The target was ribose-phosphate pyrophosphokinase 1 (prs1) from Archaeoglobus fulgidus.

Target sequence: MVILVGGTNGLMALKVAKISGLPLCYSHVDRYPDGEKYFRFASNIDGEDVVIFNSMHPNPDEIIFETLLIAETAYSNGARSVTCVFPYFAYARSLDTVKGEALPIKTVVKVLKAAGVKKIITVDFHLQENVFGVEHVDLTGMEKLAEYCLEEFSDSFTVLAPDEKAAFWAEKFAAKANCDVVALRKIRIDAENVIIDDLRTGVEGDVVIVDDIVSTGGTVCQAARIAKRAGARRVFVACTHAILARDAMMRILESGIEDIVSTDTILSPVSHVSVADVIASALS

Starting minibinder sequence: SPEDKIEELAQLIEKLVDRIEKLASKGDPRELLKEIYELAEAIWRLFMEALKLGNPDIAEEVIQLAEAILDLLEEIYNLARQGSPEKLRDKIKRLAELIQTLKDKLEQLS

All structures and binding effects described here were computed, and only experiments could confirm them.

## Variant 1: R30Y

Substituting tyrosine for R30, in binder helix 2, left the ranking as poor as before. Neither design could be placed reliably on the target, so there were no contacts to compare. The starting design remained the template, the best design so far and the basis for the next variant.

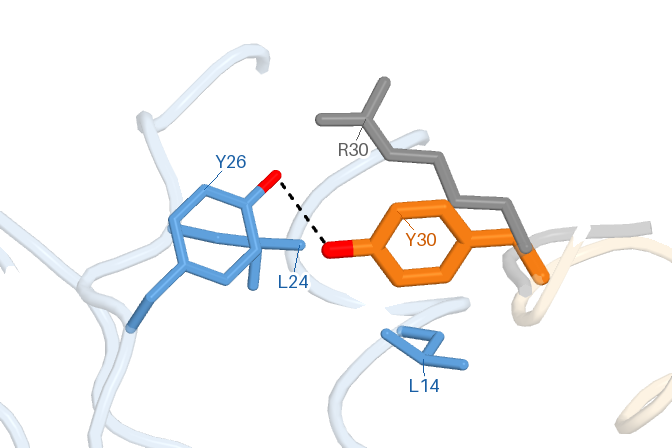
R30Y near target L14, L24 and Y26, with the old binder overlaid on the new pose, the old side chain in gray, the new one in orange and target residues in blue. The close-ups each come from a single predicted structure, whose polar contacts are dashed; the text counts only contacts that most of the models share.

## Variant 2: W44Y

W44Y, also in helix 2, was predicted to improve binding greatly. The binder now took up a defined position, with Y44 resting against target L267 and S268 and hydrogen bonding to the S268 backbone. The smaller ring may have fitted this loop more readily than tryptophan, though the uncertain starting structure allowed no direct comparison. This variant became the template.

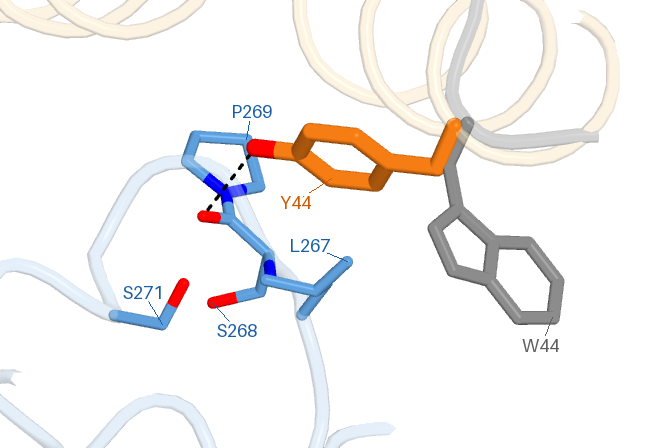
W44Y beside target L267, S268, P269 and S271, with the old binder overlaid on the new pose.

## Variant 3: Y44W, M48E and L73W

Combining Y44W and M48E in helix 2 with L73W in helix 3 had a slightly negative predicted effect. W44 kept the tyrosine's contacts, E48 traded methionine's packing against target T8 for a hydrogen bond to the N9 backbone, and W73 reached target P269 where leucine had lacked a steady partner. Elsewhere, binder P2 left target H28, and binder E3 approached the similarly charged target D30. These shifts may have offset the gains, and the template was kept.

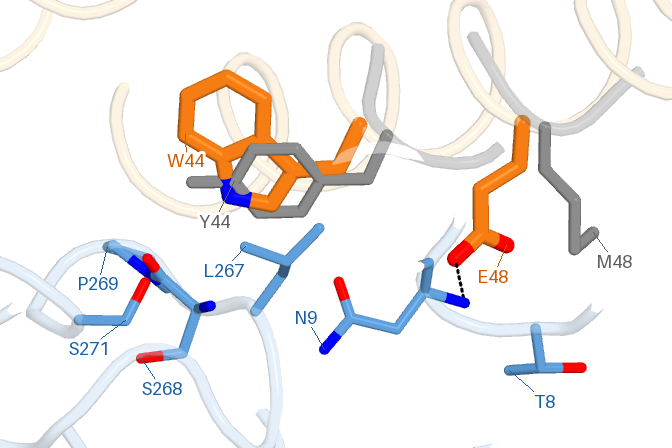
Y44W and M48E with target T8, N9 and the loop around S268.

## Variant 4: A40S, Y44W and M48E

With A40S, Y44W and M48E, all in helix 2, the design ranked about level with the template. Serine lay against target P269 as alanine had. W44 also touched P269 but lacked the hydrogen bond to S268, while E48 again exchanged contact with target T8 for a bond to the N9 backbone. Gains and losses may have cancelled, and nothing was carried forward.

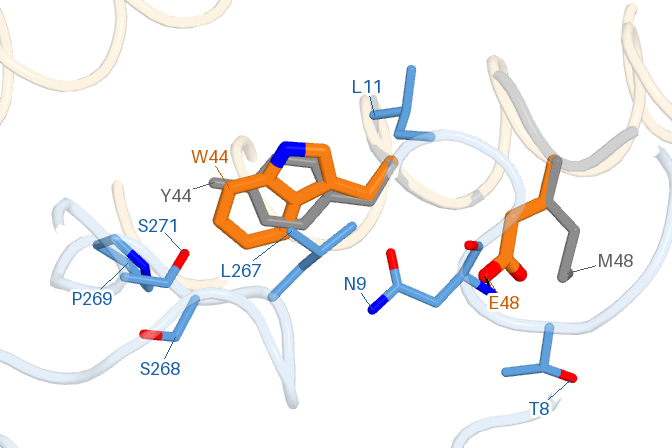
Y44W and M48E near target T8, N9, L11, L267, S268 and P269.

## Variant 5: K34E, Y44W and M48E

K34E, together with Y44W and M48E, was predicted to destabilize the complex severely. No reliable binding arrangement remained. In the template, K34 of helix 2 had leaned on target M250. Because the other two substitutions had been tolerated together, the charge reversal was the likeliest cause, although it was not tested alone. The template stayed unchanged.

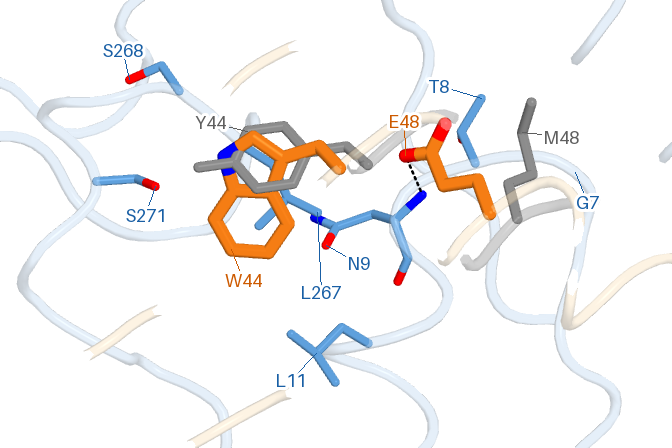
Y44W and M48E with target G7, T8, N9, L267 and S268.

## Variant 6: M48E

On its own, M48E ranked slightly better. Glutamate preserved methionine's contact with target T8 and added a hydrogen bond to the N9 backbone. A carboxylate is a good acceptor for exposed backbone NH groups, which plausibly suited this loop leading into a target helix. E48 joined Y44 in the template.

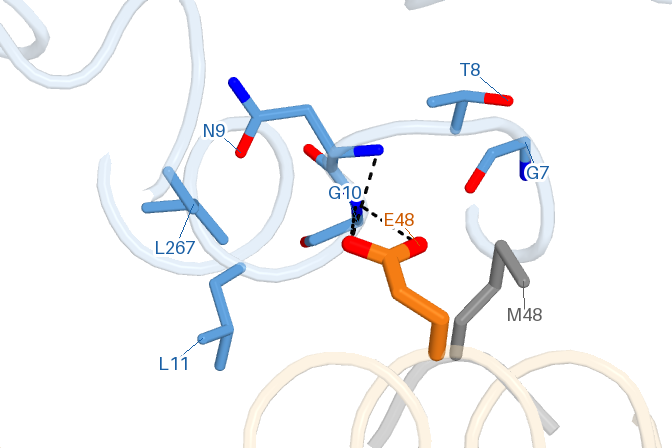
M48E beside target G7, T8, N9, G10 and L11.

## Variant 7: Y44W and L70F

The pair Y44W and L70F was inferior by the score. In helix 3, F70 settled against target L11, whereas leucine had only grazed L11 and K15. W44, however, held on to target L267 alone, losing both the packing and the hydrogen bond at S268. That loss may have outweighed the fuller contact with L11, and neither substitution was kept.

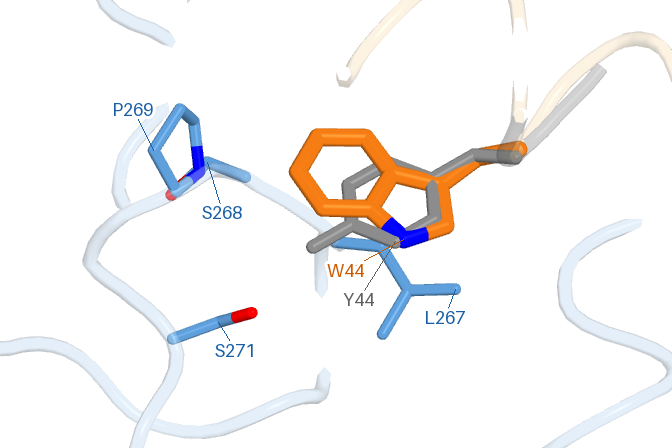
Y44W with target L267, S268, P269 and S271.

## Variant 8: L33F and Y44W

The predicted effect of L33F with Y44W was roughly neutral. In helix 2, F33 retained leucine's contact with target M250 and extended to L253, and binder Y37 gained contact with target L244. W44 again touched only L267. The added hydrophobic packing may have compensated for losing S268, but it did not displace the template.

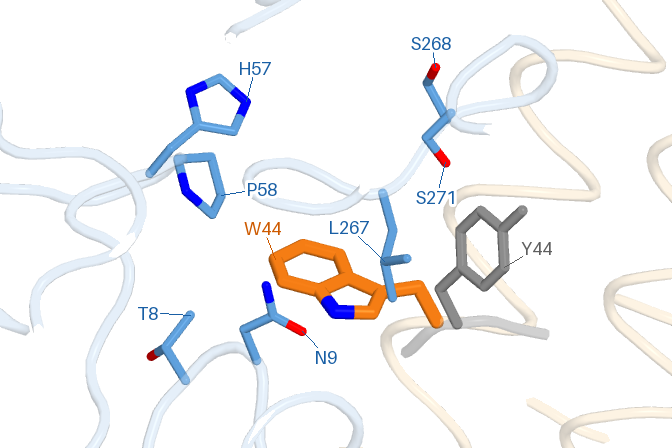
Y44W among target T8, N9, H57, P58, L267 and S268.

## Variant 9: A40M and Y44W

A40M plus Y44W ranked far worse. M40 still met target P269, and W44 lay along L267, S268 and P269 without the hydrogen bond. In helix 3, binder Y77 and R81 lost contacts with target D259, while E74 gained a hydrogen bond to target H272. Since serine had been tolerated at position 40, the longer methionine may have crowded P269 and shifted the binder. Both substitutions were discarded.

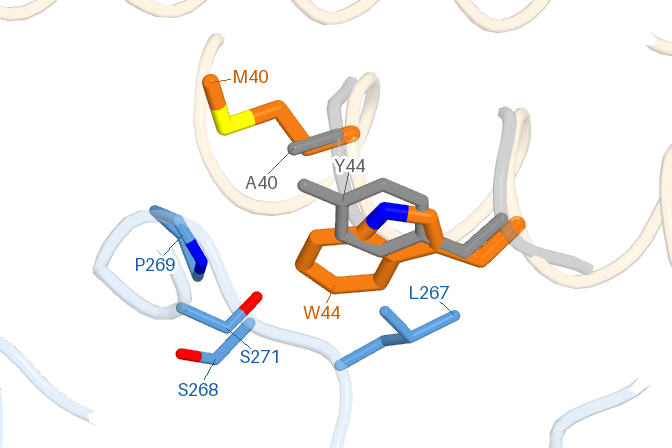
Y44W and A40M beside target L267, S268, P269 and S271.

## Variant 10: Y44W and N55D

Y44W combined with N55D was probably inferior by the score. Position 55, in a binder loop, had no lasting contact with the target as either asparagine or aspartate. W44 kept target L267 but lost S268, which offered a possible explanation, though the added negative charge could also have mattered. The template was retained.

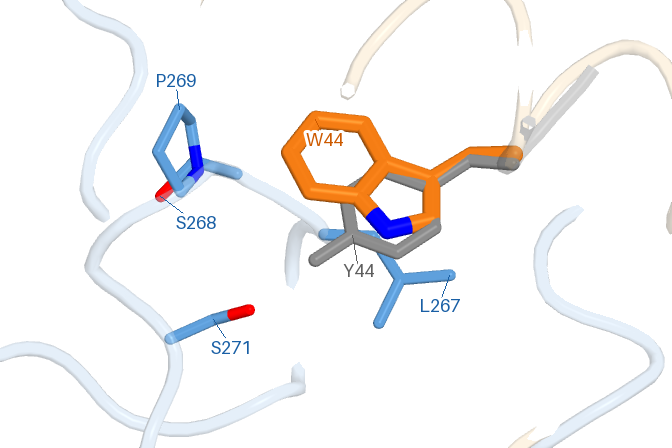
Y44W near target L267, S268, P269 and S271.

## Variant 11: Y44W and F47L

Y44W and F47L, both in helix 2, were predicted to impair binding. Leucine touched target L11 as phenylalanine had, and W44 spanned target L267 to P269 without bonding to the S268 backbone. Either the missing bond or thinner hydrophobic cover over L11 could have contributed, and the contacts did not settle which. Neither substitution was adopted.

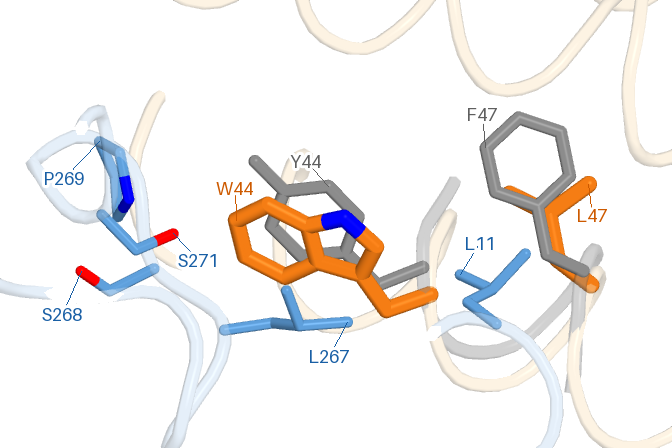
Y44W and F47L with target L11, L267, S268 and P269.

## Variant 12: E48D, L70M, N78R and K103A

Together, E48D, L70M, N78R and K103A were predicted to stabilize the complex slightly. The shorter D48 stayed against target T8 and hydrogen bonded to the backbone of G10 as well as N9, as aspartate often does at the start of a helix. Flexible M70 packed against target L11, which leucine had only brushed.

In helix 3, R78 gave up asparagine's marginal contact with target D259, and binder R81 lost its packing on that residue. Position 103, in helix 4, had no steady target partner before or after. D48 and M70 were thus the likelier contributors, but neither was isolated. All four substitutions entered the template.

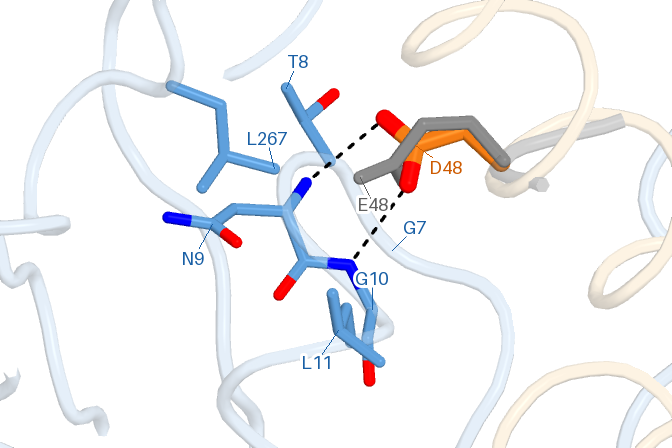
E48D beside target G7, T8, N9, G10 and L11.

## Variant 13: Y44F and K52H

Y44F with K52H left predicted binding essentially unchanged. F44 retained the packing on target L267 and S268 but had no hydroxyl for the hydrogen bond. Near the end of helix 2, H52 kept lysine's contacts with target V29 and added G7, while the backbone hydrogen bond to target H28 passed to binder L53.

Binder Y37 also moved from target M249 to L244 and R246, and binder E3 no longer sat close to target D30. The tyrosine's hydrogen bond therefore seemed dispensable here, or was compensated by these changes. The template did not change.

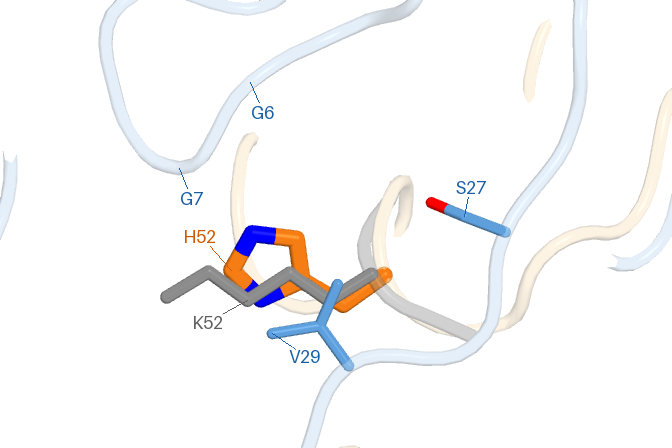
K52H near target G6, G7, S27 and V29.

## Variant 14: Y44H, D48T and V62W

The predicted effect of Y44H, D48T and V62W was strongly negative. H44 touched only target L267, and T48 stayed on T8 without the bonds to N9 and G10. In helix 3, W62 lost valine's contact with target L14, perhaps because it was too bulky to fit.

Further away, binder L33 slid from target M250 to L253, Y37 and Y77 lost contacts with target M249 and D259 respectively, and binder K5 neared the likewise positive target R31. No single substitution could be blamed for so broad a change, and none was kept.

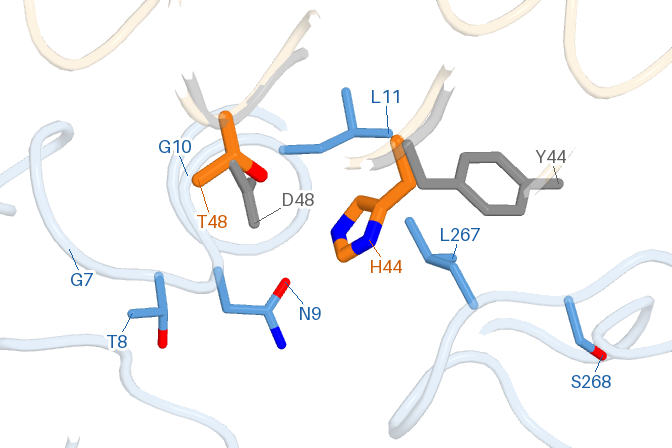
D48T and Y44H with target T8, N9, G10, L267 and S268.

## The resulting design

Variant 12 was the best overall. It carried W44Y, M48D, L70M, N78R and K103A, ranked far better than the start and had a confidently predicted interface.

Final sequence: SPEDKIEELAQLIEKLVDRIEKLASKGDPRELLKEIYELAEAIYRLFDEALKLGNPDIAEEVIQLAEAIMDLLEEIYRLARQGSPEKLRDKIKRLAELIQTLADKLEQLS

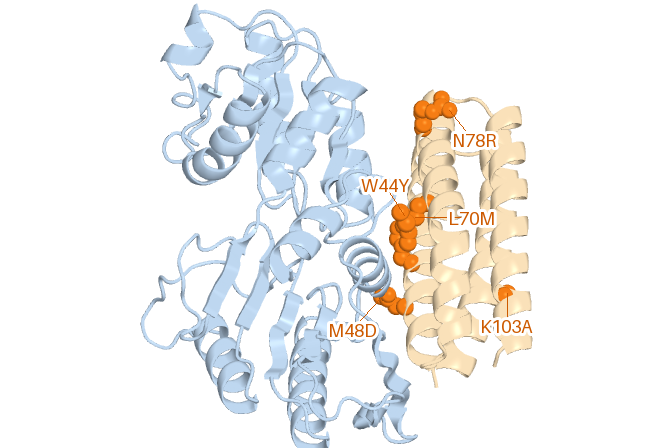
The whole final complex, with the target in pale blue, the binder in pale orange and side chains that differ from the start as orange spheres.

## What the predictions favored

Binder helices 2 and 3 carried most of the modelled interface. Nonpolar L51, V62, I63, A66 and M70 covered the target patch around L11 and L14, while L33, Y37, A40 and Y77 covered target M249, M250 and P269. Binder K52 and G54 paired backbone to backbone with target V29 and S27, and the positive R30 and R81 formed salt bridges with target E254 and D259. Many of these positions were never varied, so their roles rested on the predicted structure alone.

The best-supported preferences were tyrosine at binder position 44, against target L267 and S268, and, more modestly, an acidic side chain at 48 to accept backbone hydrogen bonds around target N9 and G10. Phenylalanine at 44 was tolerated in one combination, whereas no variant restoring tryptophan beat its template.

More tentatively, because these substitutions came in groups, the predictions favored a small residue at binder position 40, phenylalanine at 47, a compact hydrophobic residue at 62 and methionine at 70. They argued against glutamate at 34, bulk at 40 or 62, and giving up the hydrogen bonds from 44 and 48 together.